Designing a nanobody against a Bacillaceae ferredoxin

A single glutamate stood out on the helical face of our target, a ferredoxin from Bacillaceae: two side chains of the starting nanobody formed hydrogen bonds to it. Every structure and binding effect described here was calculated, and none was measured.

The target: MGGQMAIGSSLLHTVQHCEATCEHMVTHLIGLPHDDRRDVQILLVRDCADMCTLMAKYLARDSFFSKALANSCAYVCEQCALECSKFPDQMSQNCAQVCQHCAQACRAFAA

The starting nanobody: DVQLVESGGGSVQAGGSLRLSCAASGRTVSFGISAWFRQAPGKEREFVVAILGYNGLKSYADSVKGRFTISVDNAKDTVYLQMNSLKPEDTAVYYCAALAIDDDTGEPSDYWGLGTQVTVSS

The two are predicted to dock like this:
């Protein structure tokens, strides 16, 4: 267990995993035949991935605004998790859990 | 192993109410998301409701909004679905689902119950 970056590294890993999971989910969805029921899911996983990318940058440099961003990142991840949970396929369920976990971690960090 | 067990299903007349329960048996896991799905004969499984365990945010299918309420009793590791103003089209097998992180391995897992029958007669 390391020095100054250990706590930030743990949340950093969590947000980076969420970003990658959401990017994978988007890539999967756009490769399927078009399904209007997935349009909101696609939009939310894109936004979640973007928020997680910025969150990772702020955590890496100990930005003064990391806690404020973490609340916004958590909100987007919560909405993404709820939307993904509507779809019973394994990939959507996994994405939902990853996003929920990330949201919870961001909320804990911002508290 | 964690096993989800639904209960509270049964037959009821239209306009009636039922309360479904979903309890985890076996070792305790931290549930991140709990959900109910349902499946009528000859149809695909459809989403009913989901709840985030840590803050209680909920999302309902439009067909049940205002009539169904999900809740969680963390002390009992039990998820409830209160179903009011039931209609014949609510007839289905109701499945409890939970998404959790395994406390021992840290791996995400999804768990499904075997289902409980709800029958609503006119």
């Amino acid at each position: 267990m390391g020095g100054q970056m250990a706590i930030g590294s743990s949340l950093l890993h969590t947000v980076q995993h969420c970003e990658a999971t959401c990017e994978h989910m988007v890539t999967h969805l756009i490769g399927l035949p078009h399904d209007d029921r997935r349009d909101v899911q696609i939009l939310l996983v894109r936004d979640c991935a973007d928020m997680c990318t910025l969150m990772a940058k702020y955590l890496a440099r100990d930005s003064f605004f990391s806690k404020a961003l973490a609340n916004s990142c958590a909100y987007v991840c919560e909405q993404c998790a709820l939307e993904c949970s509507k779809f019973p396929d394994q990939m959507s369920q996994n994405c939902a859990q990853v996003c929920q976990h990330c949201a919870q971690a961001c909320r804990a960090f911002a508290a | 192993d964690v096993q989800l067990v639904e209960s509270g299903g049964g037959s009821v007349q239209a306009g009636g109410s039922l309360r479904l329960s979903c309890a985890a048996s076996g070792r305790t896991v931290s549930f991140g998301i709990s959900a109910w799905f349902r499946q009528a004969p000859g149809k695909e499984r459809e989403f009913v409701v989901a709840i985030l365990g840590y803050n209680g945010l909920k999302s309902y299918a439009d067909s049940v909004k205002g009539r169904f309420t999900i809740s969680v009793d963390n002390a009992k590791d039990t998820v409830y679905l209160q179903m009011n103003s039931l209609k014949p089209e609510d007839t289905a097998v109701y499945y409890c689902a939970a998404l959790a992180i395994d406390d021992d391995t840290g791996e995400p897992s999804d768990y499904w119950g075997l289902g409980t029958q709800v029958t609503v007669s006119s």

Numbering runs sequentially along each chain, without an antibody scheme. That glutamate was the target's Glu78, held by the nanobody's CDR2 loop, while CDR3 lay over the target's Gln93 and Gln97. Each candidate carried substitutions in the nanobody and was compared with the working design, the best so far.

1. We begin in CDR2, with glutamine in place of Ala50 and valine in place of Ser59. The alanine had grazed the target's Leu82 and Ser85, and the serine had rested on Leu82. Predicted affinity fell sharply. No reliable pose emerged, perhaps through crowding, though either substitution could have been responsible.

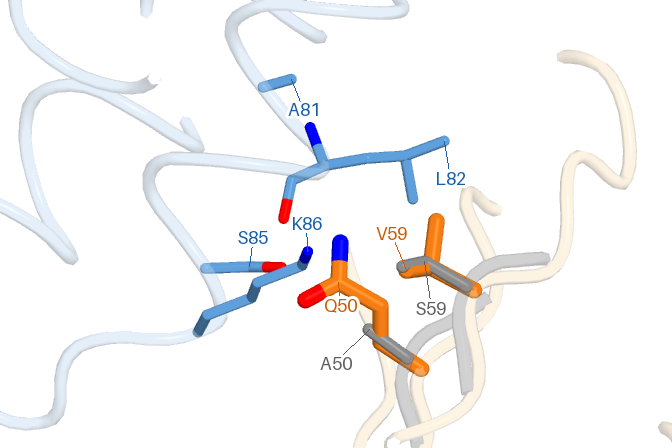
Glutamine at 50 and valine at 59, overlaid on the earlier pose near target Leu82 and Ser85, with old side chains gray, new ones orange and target residues blue. Only one of the repeated predictions is pictured each time, with dashes for its possible hydrogen bonds; the text counts only contacts that most of the models share.

2. Next came phenylalanine in place of Leu57 and asparagine in place of Ser59, CDR2 residues that lay against target Glu78 and Leu82, respectively. The pair was predicted to impair binding. Both contacts survived, but the nanobody's Tyr54 lost target Arg107, suggesting that the loop had shifted.

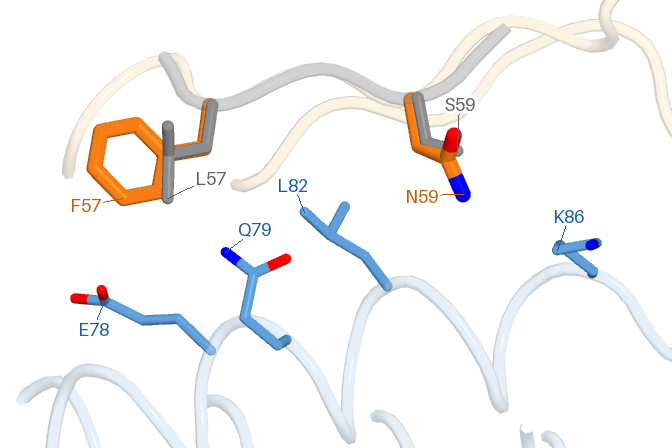
Phenylalanine at 57 and asparagine at 59, near target Glu78 and Leu82.

3. This candidate had tryptophan in place of Tyr54, the CDR2 residue that hydrogen-bonded to target Glu78 and packed against it, Gln100, Ala103, Gln104 and Arg107. Predicted affinity fell steeply, and the complex could not be modelled with confidence. Tryptophan is larger and lacks the hydroxyl, so ring shape and hydrogen bonding may both have mattered.

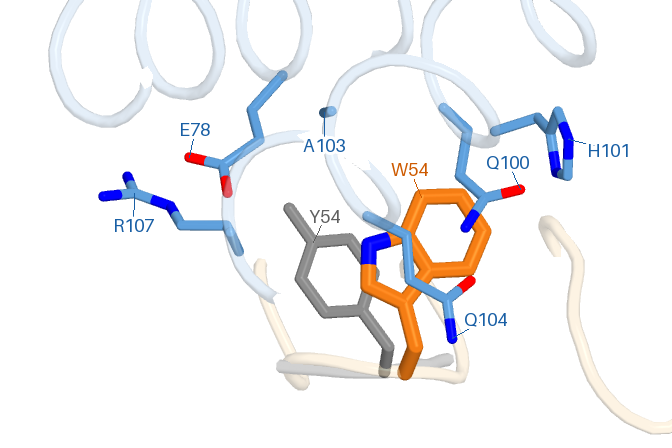
Tryptophan at 54, overlaid on the earlier pose near target Glu78, Gln100 and Arg107.

4. In the same loop, proline in place of Leu52 altered a residue lying across target Glu78 and Leu82. This was predicted to impair binding severely. No dependable pose remained; proline probably lacked leucine's reach, and it may have distorted the backbone.

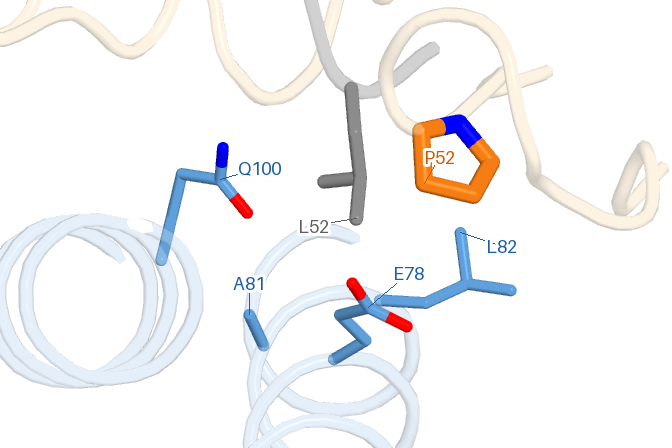
Proline at 52, near target Glu78 and Leu82.

5. Serine in place of Tyr54 came with leucine in place of Pro108. The tyrosine had spanned target Glu78 to Arg107, and the CDR3 proline had rested on target Gln97. There was a large fall in predicted affinity, with no convincing pose. Serine's hydroxyl was probably too close to the backbone to replace tyrosine's, although losing the proline may have contributed.

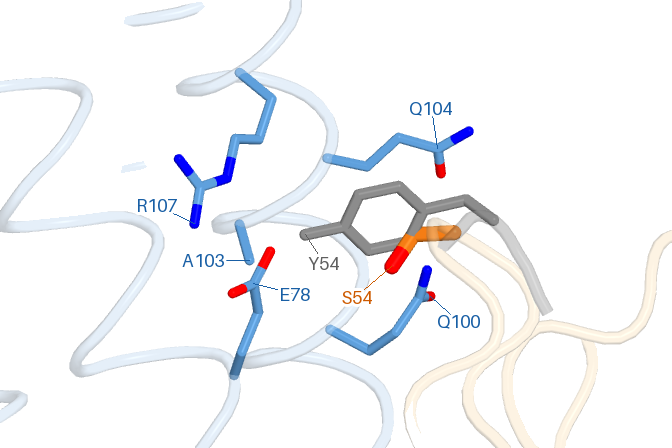
Serine at 54, near target Glu78, Gln100 and Arg107.

6. In CDR1, threonine in place of Gly32 added a side chain where the nanobody just brushed target Gln97 and Gln100. Predicted affinity fell a long way. The pose became uncertain, which suggests that this spot needed glycine's small size or backbone freedom.

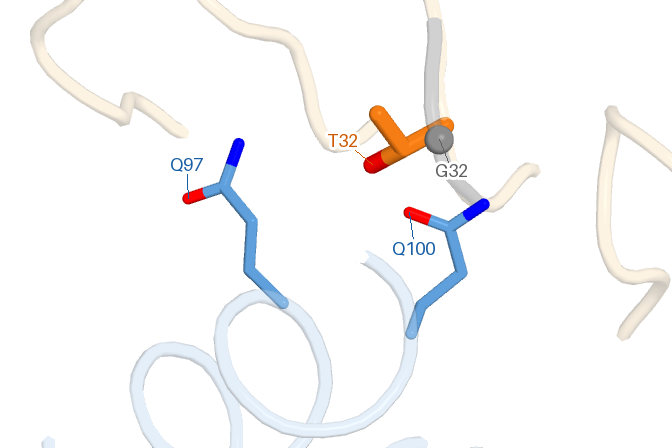
Threonine at 32, near target Gln97 and Gln100.

7. Back in CDR2 came tyrosine in place of Leu52 and threonine in place of Ser59. Both original residues had touched target Leu82, and the leucine also met Glu78. Together they were predicted to impair binding greatly. No firm pose was found; the ring may have fitted poorly, but threonine's part could not be separated.

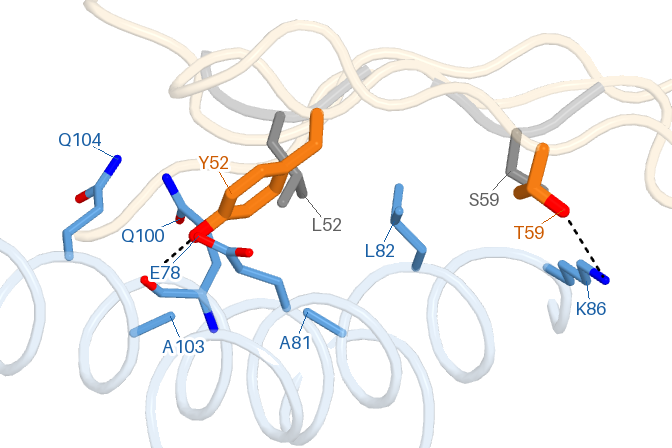
Tyrosine at 52 and threonine at 59, near target Glu78 and Leu82.

8. Isoleucine in place of Ala50 enlarged a side chain that only skimmed target Leu82 and Ser85. Predicted affinity fell heavily, and the pose was unreliable. Since the earlier candidate with glutamine here fared similarly, the likely explanation was a shortage of room.

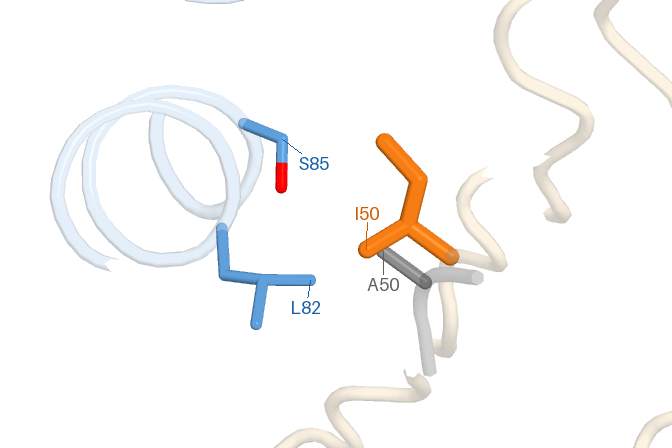
Isoleucine at 50, near target Leu82 and Ser85.

9. In CDR3, leucine in place of Gly106 changed a position with no lasting target contact. Predicted affinity rose sharply, and this became the working design. The leucine packed against target His13 and His17, whose rings probably offered a good surface for a nonpolar side chain. The framework gained contacts too: Phe37 met target Phe87, Trp112 met target Pro88, and Glu44 formed a salt bridge with target Arg37.

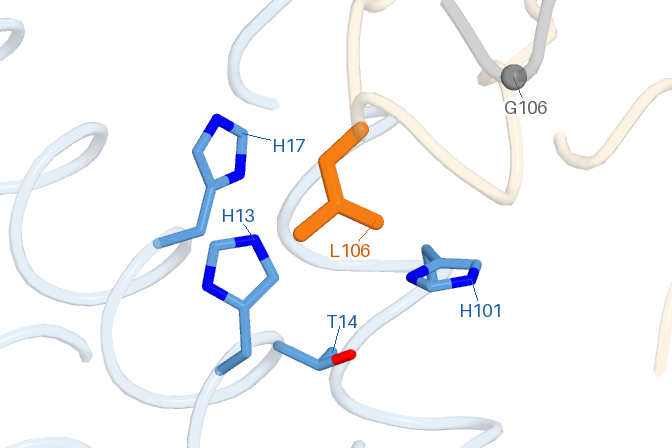
Leucine at 106 near target His13 and His17, with the old binder overlaid on the new pose.

10. Staying in CDR3, the candidate had methionine in place of Leu99 and proline in place of Asp103. The leucine had lain on target Gln93 and Gln97, while the aspartate scarcely reached target His101. The pair was predicted to improve binding, and both were carried forward. Methionine kept the same partners and proline had no steady one, so the contacts did not explain the gain; a stiffer loop was one possibility.

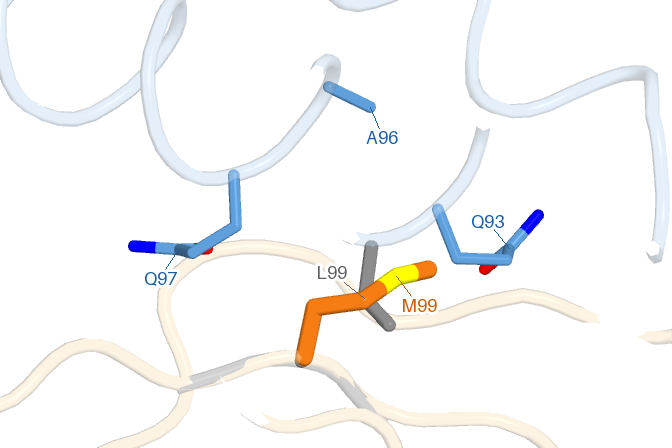
Methionine at 99, near target Gln93 and Gln97.

11. Serine in place of Ala100 added a hydroxyl to a CDR3 residue at the fringe of target Gln97. Predicted affinity was essentially unchanged, and the working design stayed. The serine was just as peripheral, apparently finding no useful partner.

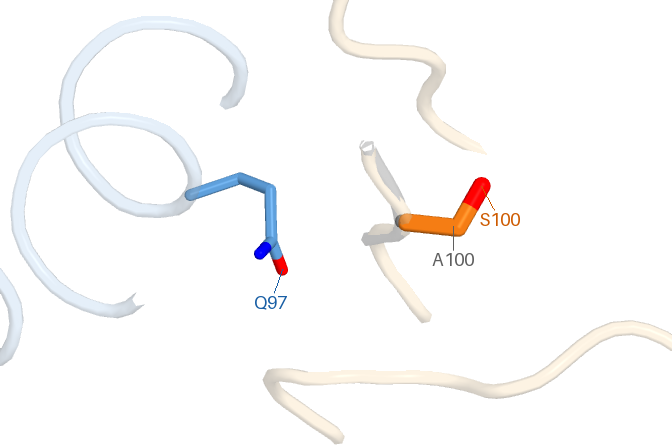
Serine at 100, near target Gln97.

12. Leucine in place of Ile33 was paired with tyrosine in place of Pro103. The CDR1 isoleucine had packed on target Ala96 and Gln100, and the proline had no regular contact. Predicted affinity fell substantially. Leucine traded Gln100 for Ser85, and tyrosine found no steady partner. The nanobody also lost Glu44's salt bridge and Trp112's packing on target Gln93, so either substitution may have shifted its seating.

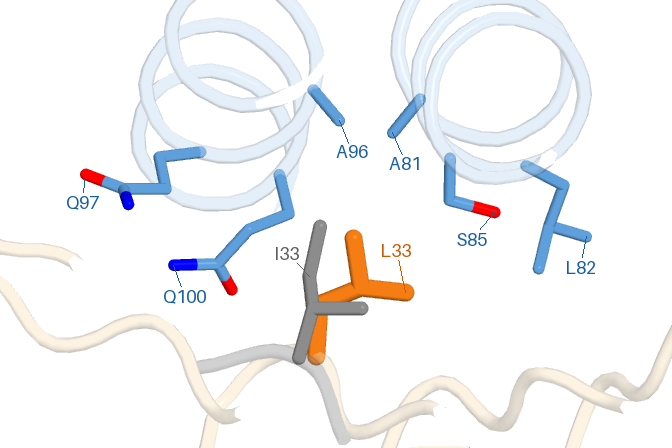
Leucine at 33, near target Ser85, Ala96 and Gln100.

13. Then came isoleucine in place of Tyr54 and arginine in place of Leu106. The tyrosine had bonded to target Glu78; the leucine had packed on both target histidines, 13 and 17, with a backbone hydrogen bond to the latter. These were predicted to impair binding drastically. No credible pose remained, plausibly because two separate anchors had been disturbed at once.

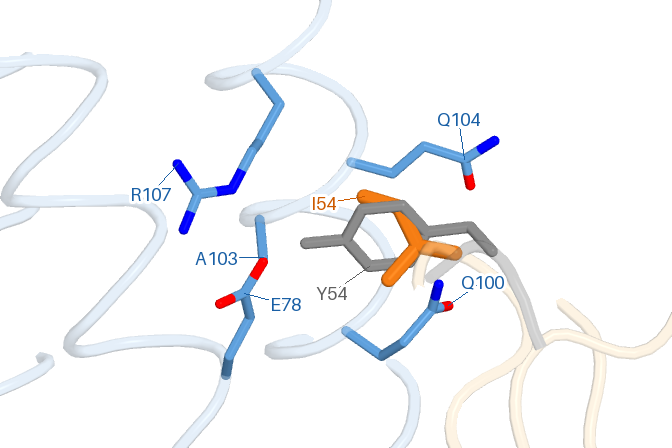
Isoleucine at 54, near target Glu78, Gln100 and Arg107.

14. Threonine in place of Lys58 removed a CDR2 charge that lay just within reach of target Leu82. Predicted affinity held about level, so the substitution was not kept. Threonine's contact was equally faint, suggesting that this side chain contributed little.

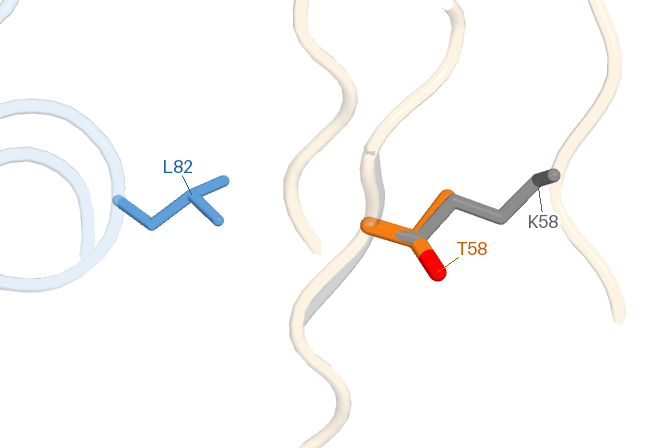
Threonine at 58, near target Leu82.

15. This candidate combined valine in place of Leu57, which rested on target Glu78, with arginine in place of Leu106, which covered target His13 and His17. A large fall in predicted affinity followed. Valine met target Leu82 instead, and arginine hardly touched the histidines. The nanobody's Ile101 also lost target Val98, and its Asp110 lost a hydrogen bond to target Gln90. A charged side chain probably suited the histidine patch poorly, though valine may have shared the blame.

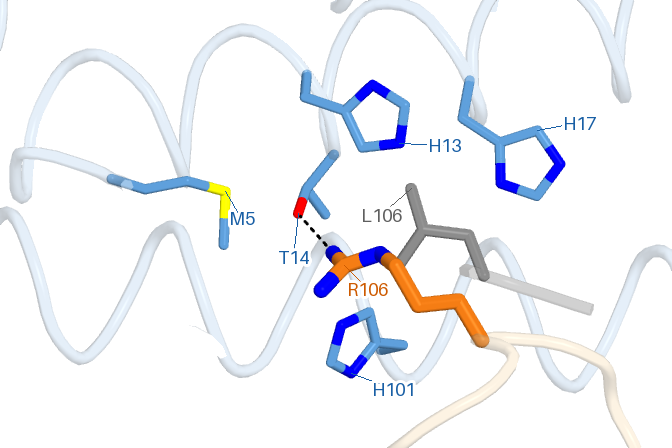
Arginine at 106, near target His13 and His17.

16. Leucine in place of Gly53, in CDR2, came with serine in place of Asp110, in CDR3. The glycine had no stable contact; the aspartate had hydrogen-bonded to target Gln90 and packed on Gln93. Predicted affinity rose, and both substitutions were kept. Leucine found no steady partner, while the serine and the nanobody's Trp112 each hydrogen-bonded to Gln93. Tyr54 lost its packing on target Glu78 and Ala103 but kept its hydrogen bond. The new bonds may explain the gain, although neither substitution was tested alone.

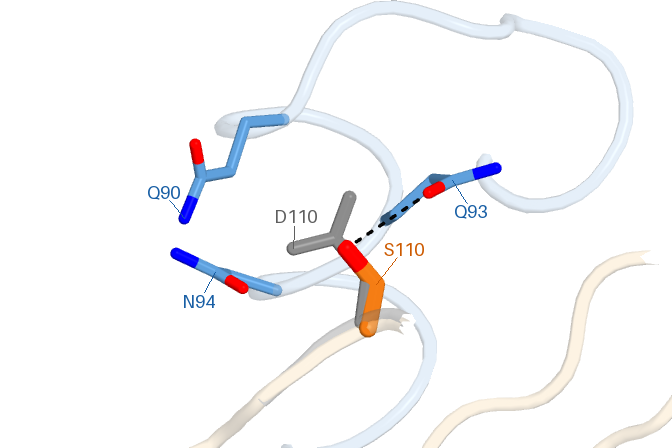
Serine at 110, near target Gln90 and Gln93.

That candidate was the best overall, with a confidently modelled interface and predicted affinity far above the start. It carried Leu53, Met99, Pro103, Leu106 and Ser110.

The final nanobody: DVQLVESGGGSVQAGGSLRLSCAASGRTVSFGISAWFRQAPGKEREFVVAILLYNGLKSYADSVKGRFTISVDNAKDTVYLQMNSLKPEDTAVYYCAAMAIDPDTLEPSSYWGLGTQVTVSS

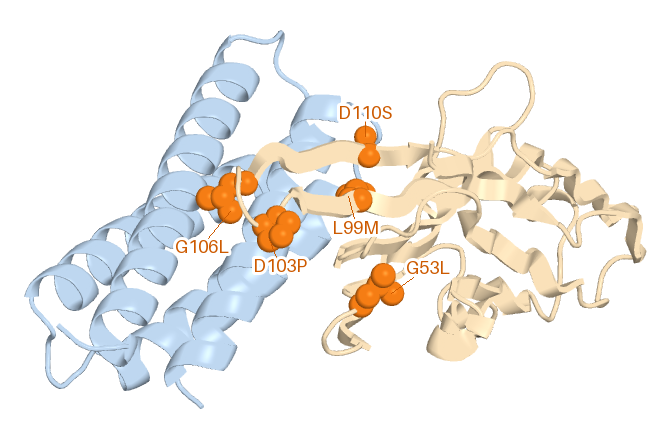
The final complex, with the target pale blue, the binder pale orange and side chains that differ from the start as orange spheres.

So what did this target want? Around its Glu78 and Leu82, the predictions favored hydrogen bonds from the nanobody's Tyr54 and Asn55, supported by Leu52, Leu57 and a small Ser59. On target His13 and His17 they favored a nonpolar leucine at 106, the only substitution to raise predicted affinity by itself. Along target Gln93 to His101, they favored packing from Ile33, Met99, Ile101 and Pro108, with Ser110 and Trp112 bonding to Gln93. The framework added aromatic packing from Phe37 and Phe47 around target Lys86, and Glu44's salt bridge to target Arg37.

The predictions argued against enlarging the nanobody's Gly32 or Ala50, replacing Tyr54, or putting proline at 52. Arginine at 106 and changes at 59 also looked unfavorable, though they were only tried alongside other substitutions.